Engineer: The target is a bacterial cyanophycin synthase-like N-terminal domain-containing protein, or possibly one domain of it: MPAKPTDHLPIIFSNPLFTLQIKQNHSDTSIKMVMLTNHLNTKTLPNTTKVLNNNLPKIYSHKCFNYLNAPFQREVKKTEIGHLFEHILLEYLSDLKKDPDEKFILEGKTKWDWQTDNVGIFHIKLNIGFSDEVIVYSALEKAISLLKIILKTNSKKAQILQKPQTLTS

The starting binder is a nanobody: EVQLLESGGGEVQPGGSLRLSCAASGFTFSSSYMSWYRQAPGKQREWVSVINTYGNTGYAESVKGRFTISRDNAKNTLYLQMSSLRAEDTAVYYCAKSNYYDEDDAEYWGQGTLVTVKP

In silico complex, binder last:
Amino acid sequence: MPAKPTDHLPIIFSNPLFTLQIKQNHSDTSIKMVMLTNHLNTKTLPNTTKVLNNNLPKIYSHKCFNYLNAPFQREVKKTEIGHLFEHILLEYLSDLKKDPDEKFILEGKTKWDWQTDNVGIFHIKLNIGFSDEVIVYSALEKAISLLKIILKTNSKKAQILQKPQTLTS
Amino acid sequence: EVQLLESGGGEVQPGGSLRLSCAASGFTFSSSYMSWYRQAPGKQREWVSVINTYGNTGYAESVKGRFTISRDNAKNTLYLQMSSLRAEDTAVYYCAKSNYYDEDDAEYWGQGTLVTVKP
Repeated sequence: MPAKPTDHLPIIFSNPLFTLQIKQNHSDTSIKMVMLTNHLNTKTLPNTTKVLNNNLPKIYSHKCFNYLNAPFQREVKKTEIGHLFEHILLEYLSDLKKDPDEKFILEGKTKWDWQTDNVGIFHIKLNIGFSDEVIVYSALEKAISLLKIILKTNSKKAQILQKPQTLTS
Repeated sequence: EVQLLESGGGEVQPGGSLRLSCAASGFTFSSSYMSWYRQAPGKQREWVSVINTYGNTGYAESVKGRFTISRDNAKNTLYLQMSSLRAEDTAVYYCAKSNYYDEDDAEYWGQGTLVTVKP
């Protein structure tokens, strides 16, 4: 389906930890996420659950379409950062788009293929379009802020235990 | 000891180009996040660009499309190719070894190289 004239130019959120390129159409939001740190998986972020417990406790009951609808609680300590960001974003969107008469089921999917993309590139797709643009960008702002906290609250002890073989000798 | 030695600064006309280099020593360059920052007179130091160990790059919005960060791990050298330079790009440019658990602080800084874009 060709892009409509009302499709926005891609919006870029850029910081030293990651970048997001966002495109919307009438039904979907597509996000290209590029990690600029080596934290590609929550295995290297042991404080993730503490931050989520304090800020988004409902995230654990999310169903992971990427993992045959398993609860996110099962994946949170061992999932890729793009998948974590998807669920953070879905939870903020759920809070902002509450309508008891609405039959909309908010869904997301995260893909990555590091044989064709550089390592650390994630593609996230949400079934929410430009008619909800304001709440999408509000949710993005909140999700970006929380992910920065998760990425920055790594203890020096956790960083030492990670000892990335390609980052130091 | 960690050393970061910038070069390539100078005076240039608007629309011109410069290539900055940063020779690094005293650490494992290929395993380090490397970045460029700049500080204009009277302003706070600001992030310009970063390159991680996988080759992924990020840029501040003000320089995106005009600046290109790159690295040569065999020569332990970080580069910043600047094109379409504008007066607002006038600043001292710093090479930095980034501290990836605190985005606002570099772990080590070079002495800087001055870029002046004449009106």

Where do they meet?

Analyst: The structures and binding outcomes here all come from computation rather than experiment. The site includes target Ser14 to Pro16, Val34 to His39, and a loop carrying Asn118 and Val119. The nanobody uses its three binding loops, CDR1 to CDR3, and some framework. Numbering runs sequentially along each chain, without an antibody scheme.

Engineer: Each step modifies the working design, the best so far. Predict the consequence of tyrosine 100 to glutamate for target engagement.

Analyst: Probably stronger engagement, so it enters the working design. In CDR3, Tyr100 rests against target His39, whereas glutamate only brushes target Thr37, Asn38 and His39. The binder also shifts, and these contacts alone don't explain the gain.

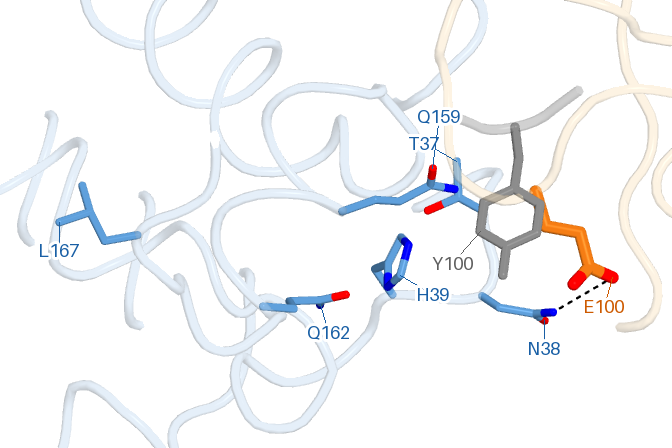
Tyrosine 100 (gray) to glutamate (orange), with target residues including Thr37, Asn38 and His39 in blue. These views use one predicted model apiece and draw its polar contacts as dashes; only those that persist from model to model count as bonds in the text.

Engineer: I'm tempted to drop tyrosine 54 to aspartate. Would I miss a better binder?

Analyst: No, predicted binding declines sharply. This CDR2 ring lies against target Leu40 and Val119, and with aspartate the binder cannot be placed reliably. A short, charged side chain probably suits those hydrophobic neighbours poorly.

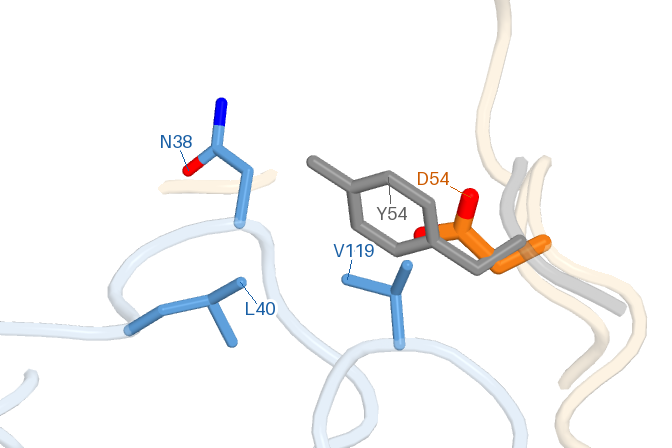
Tyrosine 54 to aspartate, beside target Asn38, Leu40 and Val119.

Engineer: Would asparagine 56 to threonine help or hurt the interaction?

Analyst: Hurt, the prediction says. Asn56 in CDR2 sits against target Val34 and hydrogen-bonds to target Asn118 and the backbones of Met35 and Val119. Threonine keeps only glancing contacts, probably lacking the amide's reach. The binder shifts and its Asn52 bonds to the target's Leu36 backbone, apparently too little compensation.

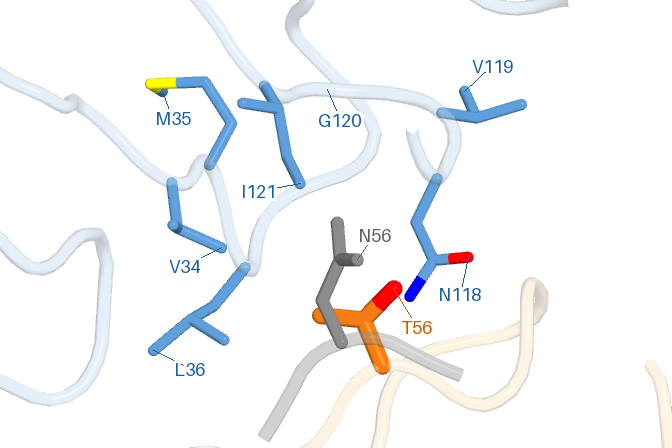
Asparagine 56 to threonine, among target Val34, Met35, Asn118 and Val119.

Engineer: What does threonine 53 to serine do to engagement?

Analyst: It probably strengthens it, and the substitution is carried forward. Either CDR2 residue just grazes target Asn38, but losing the methyl group may let the binder resettle. Binder Val50 gains contact with target Pro16, and binder Asn52 hydrogen-bonds to the target's Leu36 backbone. Binder Lys64 replaces the Tyr59 backbone as the partner of target Ser14.

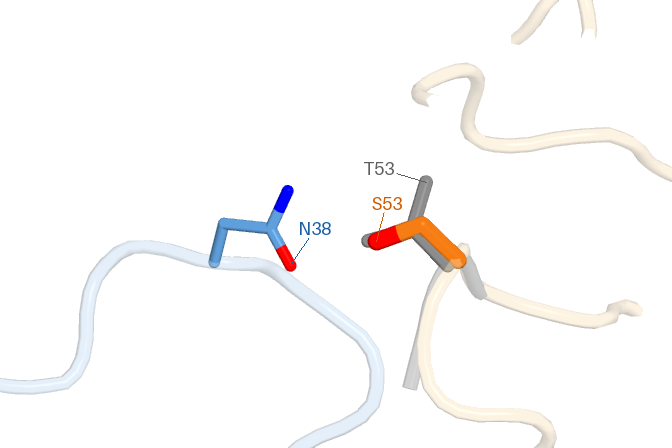
Threonine 53 to serine, beside target Asn38.

Engineer: Would skipping tyrosine 54 to glutamate mean missing a better binder?

Analyst: No, expected binding is far weaker. The ring's contact with target Val119 is gone, and no dependable arrangement emerges. Glutamate is longer than aspartate yet also fails, suggesting that the problem is the charge or the missing ring.

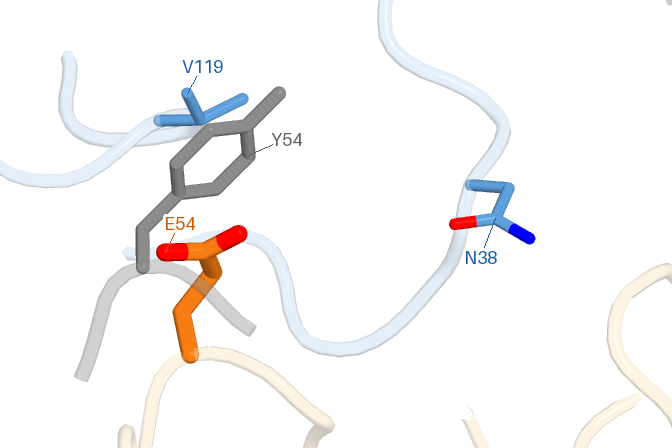
Tyrosine 54 to glutamate, near target Asn38 and Val119.

Engineer: Does asparagine 56 to tyrosine help or hurt?

Analyst: It hurts predicted binding badly. Asparagine bonds to target Met35, Asn118 and Val119, while tyrosine leaves the binder's placement uncertain. A bulky ring probably cannot fit where the small amide bridges two target segments.

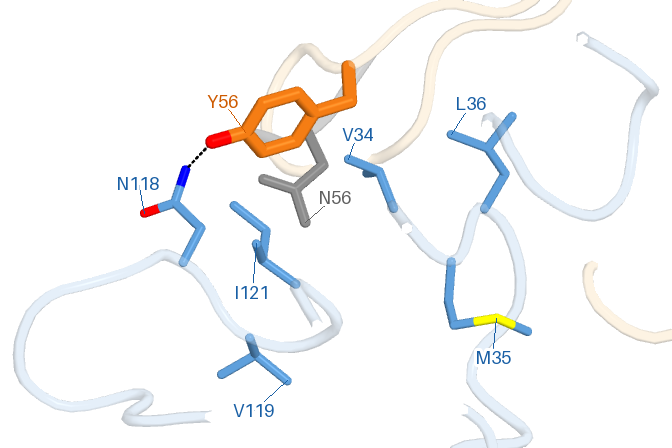
Asparagine 56 to tyrosine, among target Val34, Met35, Asn118 and Val119.

Engineer: Predict the effect of glutamate 103 to glycine.

Analyst: Probably much stronger engagement, and it joins the working design. Glu103 in CDR3 contacts target Pro16 and Leu17 and forms a salt bridge with target Lys148. Glycine merely skims target Leu17 and Thr37. As the binder moves, its Tyr54 and Tyr59 backbones bond to target Asn118 and Ser14 respectively, and its Lys64 trades target Ser14 for Ile12. Binder Tyr33 loses target Thr37, and binder Val50 loses target Pro16. Glycine's small size or flexibility may allow a fit worth more than the salt bridge.

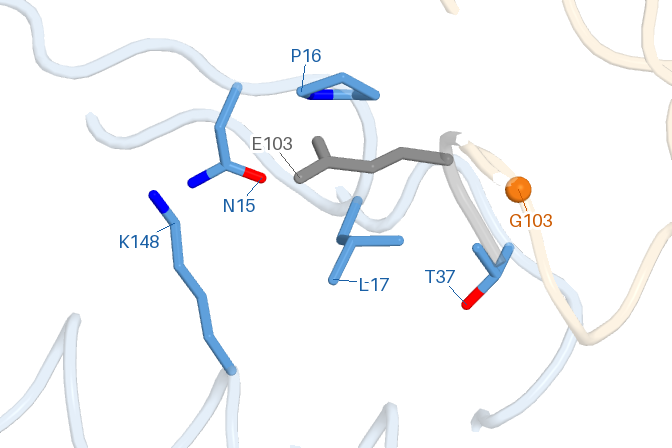
Glutamate 103 to glycine, near target Pro16, Leu17, Thr37 and Lys148.

Engineer: I'm tempted to leave out tyrosine 33 to histidine. Would I lose an improvement?

Analyst: No, modelled binding declines. Tyr33 in CDR1 lies against target Leu36 and hydrogen-bonds to the Pro16 backbone. Histidine instead bonds to the target's Leu36 backbone and contacts Thr37. Binder Asn52 switches from target Leu36 to Met35, and binder Asp102 meets target Ser155. Tyrosine's longer reach probably serves better.

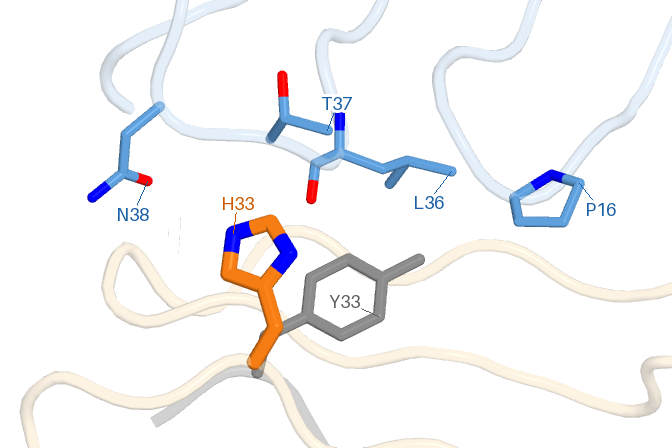
Tyrosine 33 to histidine, beside target Pro16, Leu36 and Thr37.

Engineer: Would tyrosine 59 to tryptophan help or hurt?

Analyst: Neither, really, by prediction, so Tyr59 stays. The larger ring adds contact with target Ile12 and Ser14 to no evident benefit. This CDR2 position hydrogen-bonds to target Ser14 through its backbone, which both residues supply.

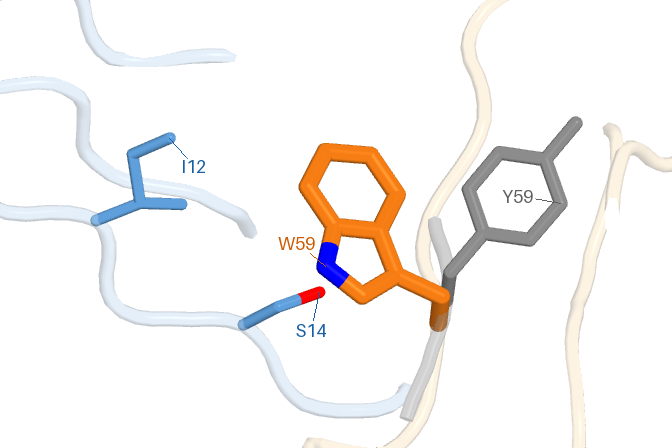
Tyrosine 59 to tryptophan, beside target Ile12 and Ser14.

Engineer: What follows from threonine 57 to valine?

Analyst: Probably no change in engagement, and threonine remains. These similarly shaped residues make only faint contact from CDR2 with target Thr19 and Leu36, so the hydroxyl seems to matter little.

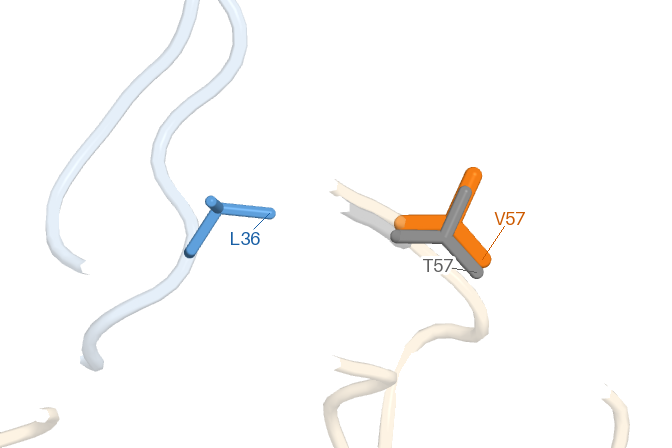
Threonine 57 to valine, near target Leu36.

Engineer: If I drop asparagine 52 to serine, do I miss a better binder?

Analyst: No, computed binding weakens. Asn52 in CDR2 hydrogen-bonds to the target's Leu36 backbone, while serine, probably too short, scarcely reaches that residue. Binder Tyr33 gains target Thr37 but loses its bond to Pro16, and framework Trp47 loses contact with target Ser14.

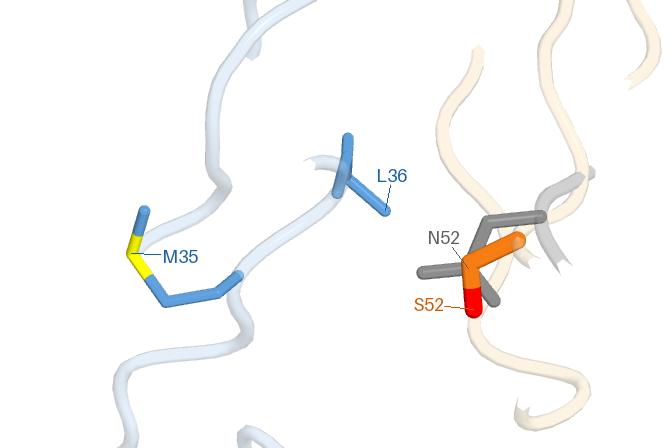
Asparagine 52 to serine, beside target Met35 and Leu36.

Engineer: Would tyrosine 101 to glutamate help or hurt the interaction?

Analyst: It is predicted to hurt greatly. This CDR3 ring nestles against target Asn38, His39 and Thr44. Glutamate retains only the bond from its own backbone to His39. The binder shifts and its Asn52 gains a bond to the target's Met35 backbone, but the lost aromatic packing appears to matter more.

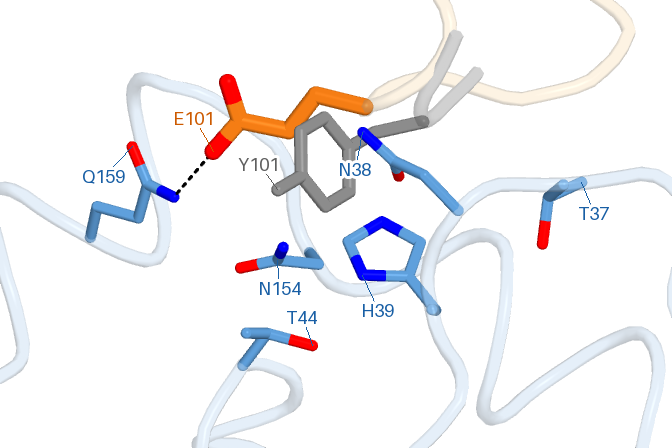
Tyrosine 101 to glutamate, near target Asn38, His39 and Thr44.

Engineer: Predict the consequence of tyrosine 108 to histidine.

Analyst: Engagement is probably about the same, so this step leaves the working design unchanged. At this end of CDR3, neither ring makes lasting contact with the target.

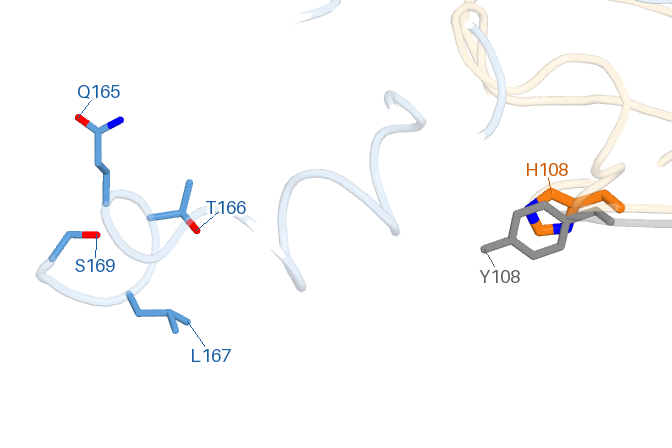
Tyrosine 108 to histidine, with target Gln165, Thr166, Leu167 and Ser169.

Engineer: I'm tempted to drop aspartate 102 to asparagine from the panel. Would that cost me a better binder?

Analyst: No, predicted binding falls steeply. Asp102 in CDR3 lightly touches target Leu17, Thr37, Lys152 and Ser155. Asparagine grazes target Lys152 and Asn154, and binder Asn52 loses its bond to target Leu36. Attraction between the acid and Lys152 may matter, though such light contacts don't explain the size of the loss.

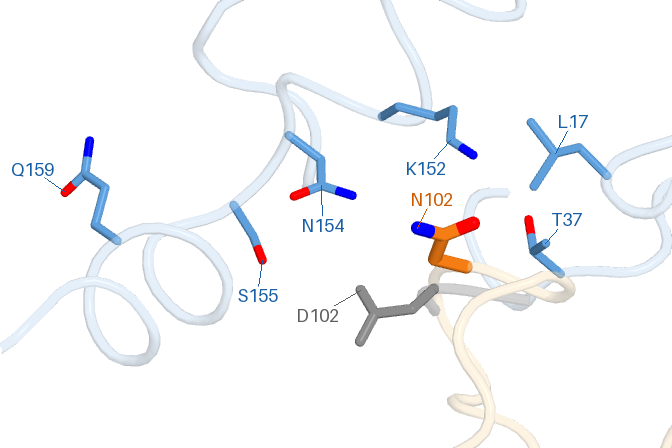
Aspartate 102 to asparagine, near target Leu17, Thr37, Lys152, Asn154 and Ser155.

Engineer: Does asparagine 99 to serine help or hurt?

Analyst: Neither is expected, and Asn99 stays. This CDR3 position has no consistent target partner with either side chain, which may explain its tolerance.

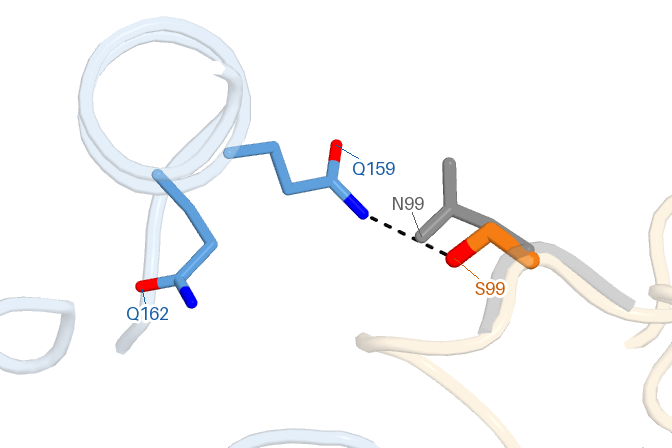
Asparagine 99 to serine, with target Gln159 and Gln162.

Engineer: How does asparagine 56 to aspartate affect engagement?

Analyst: It probably becomes far weaker. The bonds to target Met35, Asn118 and Val119 give way to a complex with no trustworthy geometry. Aspartate has nearly asparagine's shape, but its charged side chain cannot donate hydrogen bonds to backbone carbonyls. Together with threonine and tyrosine, it suggests that both size and amide chemistry count here.

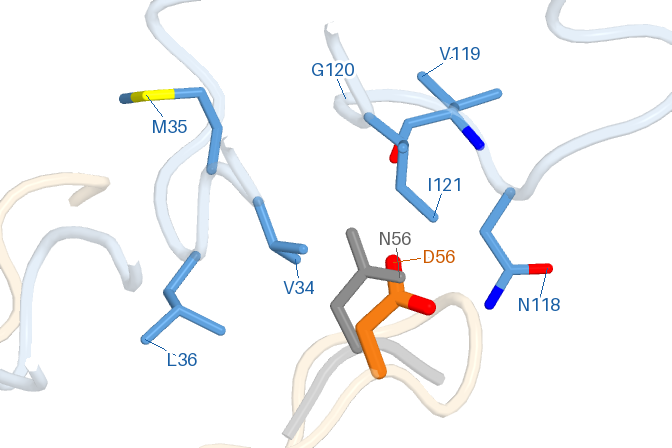
Asparagine 56 to aspartate, overlaid on the earlier design's pose among target Val34, Met35, Asn118 and Val119.

Engineer: Which variant ranks highest overall?

Analyst: The one combining tyrosine 100 to glutamate, threonine 53 to serine and glutamate 103 to glycine. Its predicted binding is far better than the start's, and its interface is modelled with confidence. Its sequence is: EVQLLESGGGEVQPGGSLRLSCAASGFTFSSSYMSWYRQAPGKQREWVSVINSYGNTGYAESVKGRFTISRDNAKNTLYLQMSSLRAEDTAVYYCAKSNEYDGDDAEYWGQGTLVTVKP

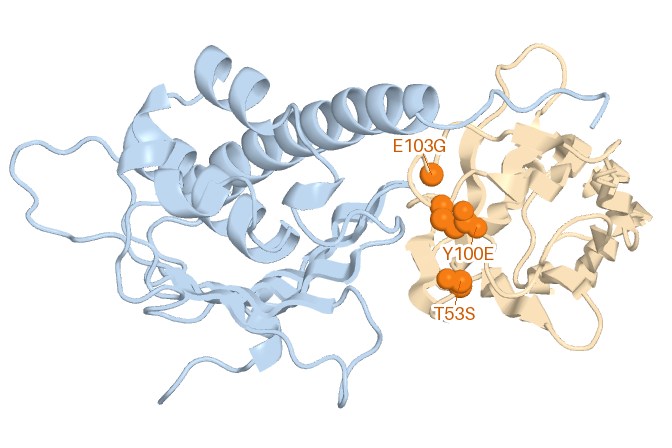
The final complex, with the target pale blue, the binder pale orange and side chains that differ from the start as orange spheres.

Engineer: So what does this target want from a binder?

Analyst: The predictions favor neutral amides at binder positions 52 and 56, bonding to the target backbone at Leu36, Met35 and Val119. Around them they favor three binder tyrosines: Tyr33 against target Leu36, Tyr54 against target Val119, and Tyr101 against target Asn38, His39 and Thr44. Binder Trp47 and Val50 add packing, and binder Asp104 forms a salt bridge with target Lys152, though no substitution tests those three.

They also favor small residues at binder positions 53 and 103, aspartate at 102, and glutamate at 100, which ends up against target Asn38 with a bond between their backbones. Binder positions 57, 59, 99 and 108 tolerate the substitutions tried without gaining. To preserve predicted binding, avoid acids at 54, 56 and 101, threonine or a bulky ring at 56, shorter side chains at 33 and 52, and removing the charge at 102.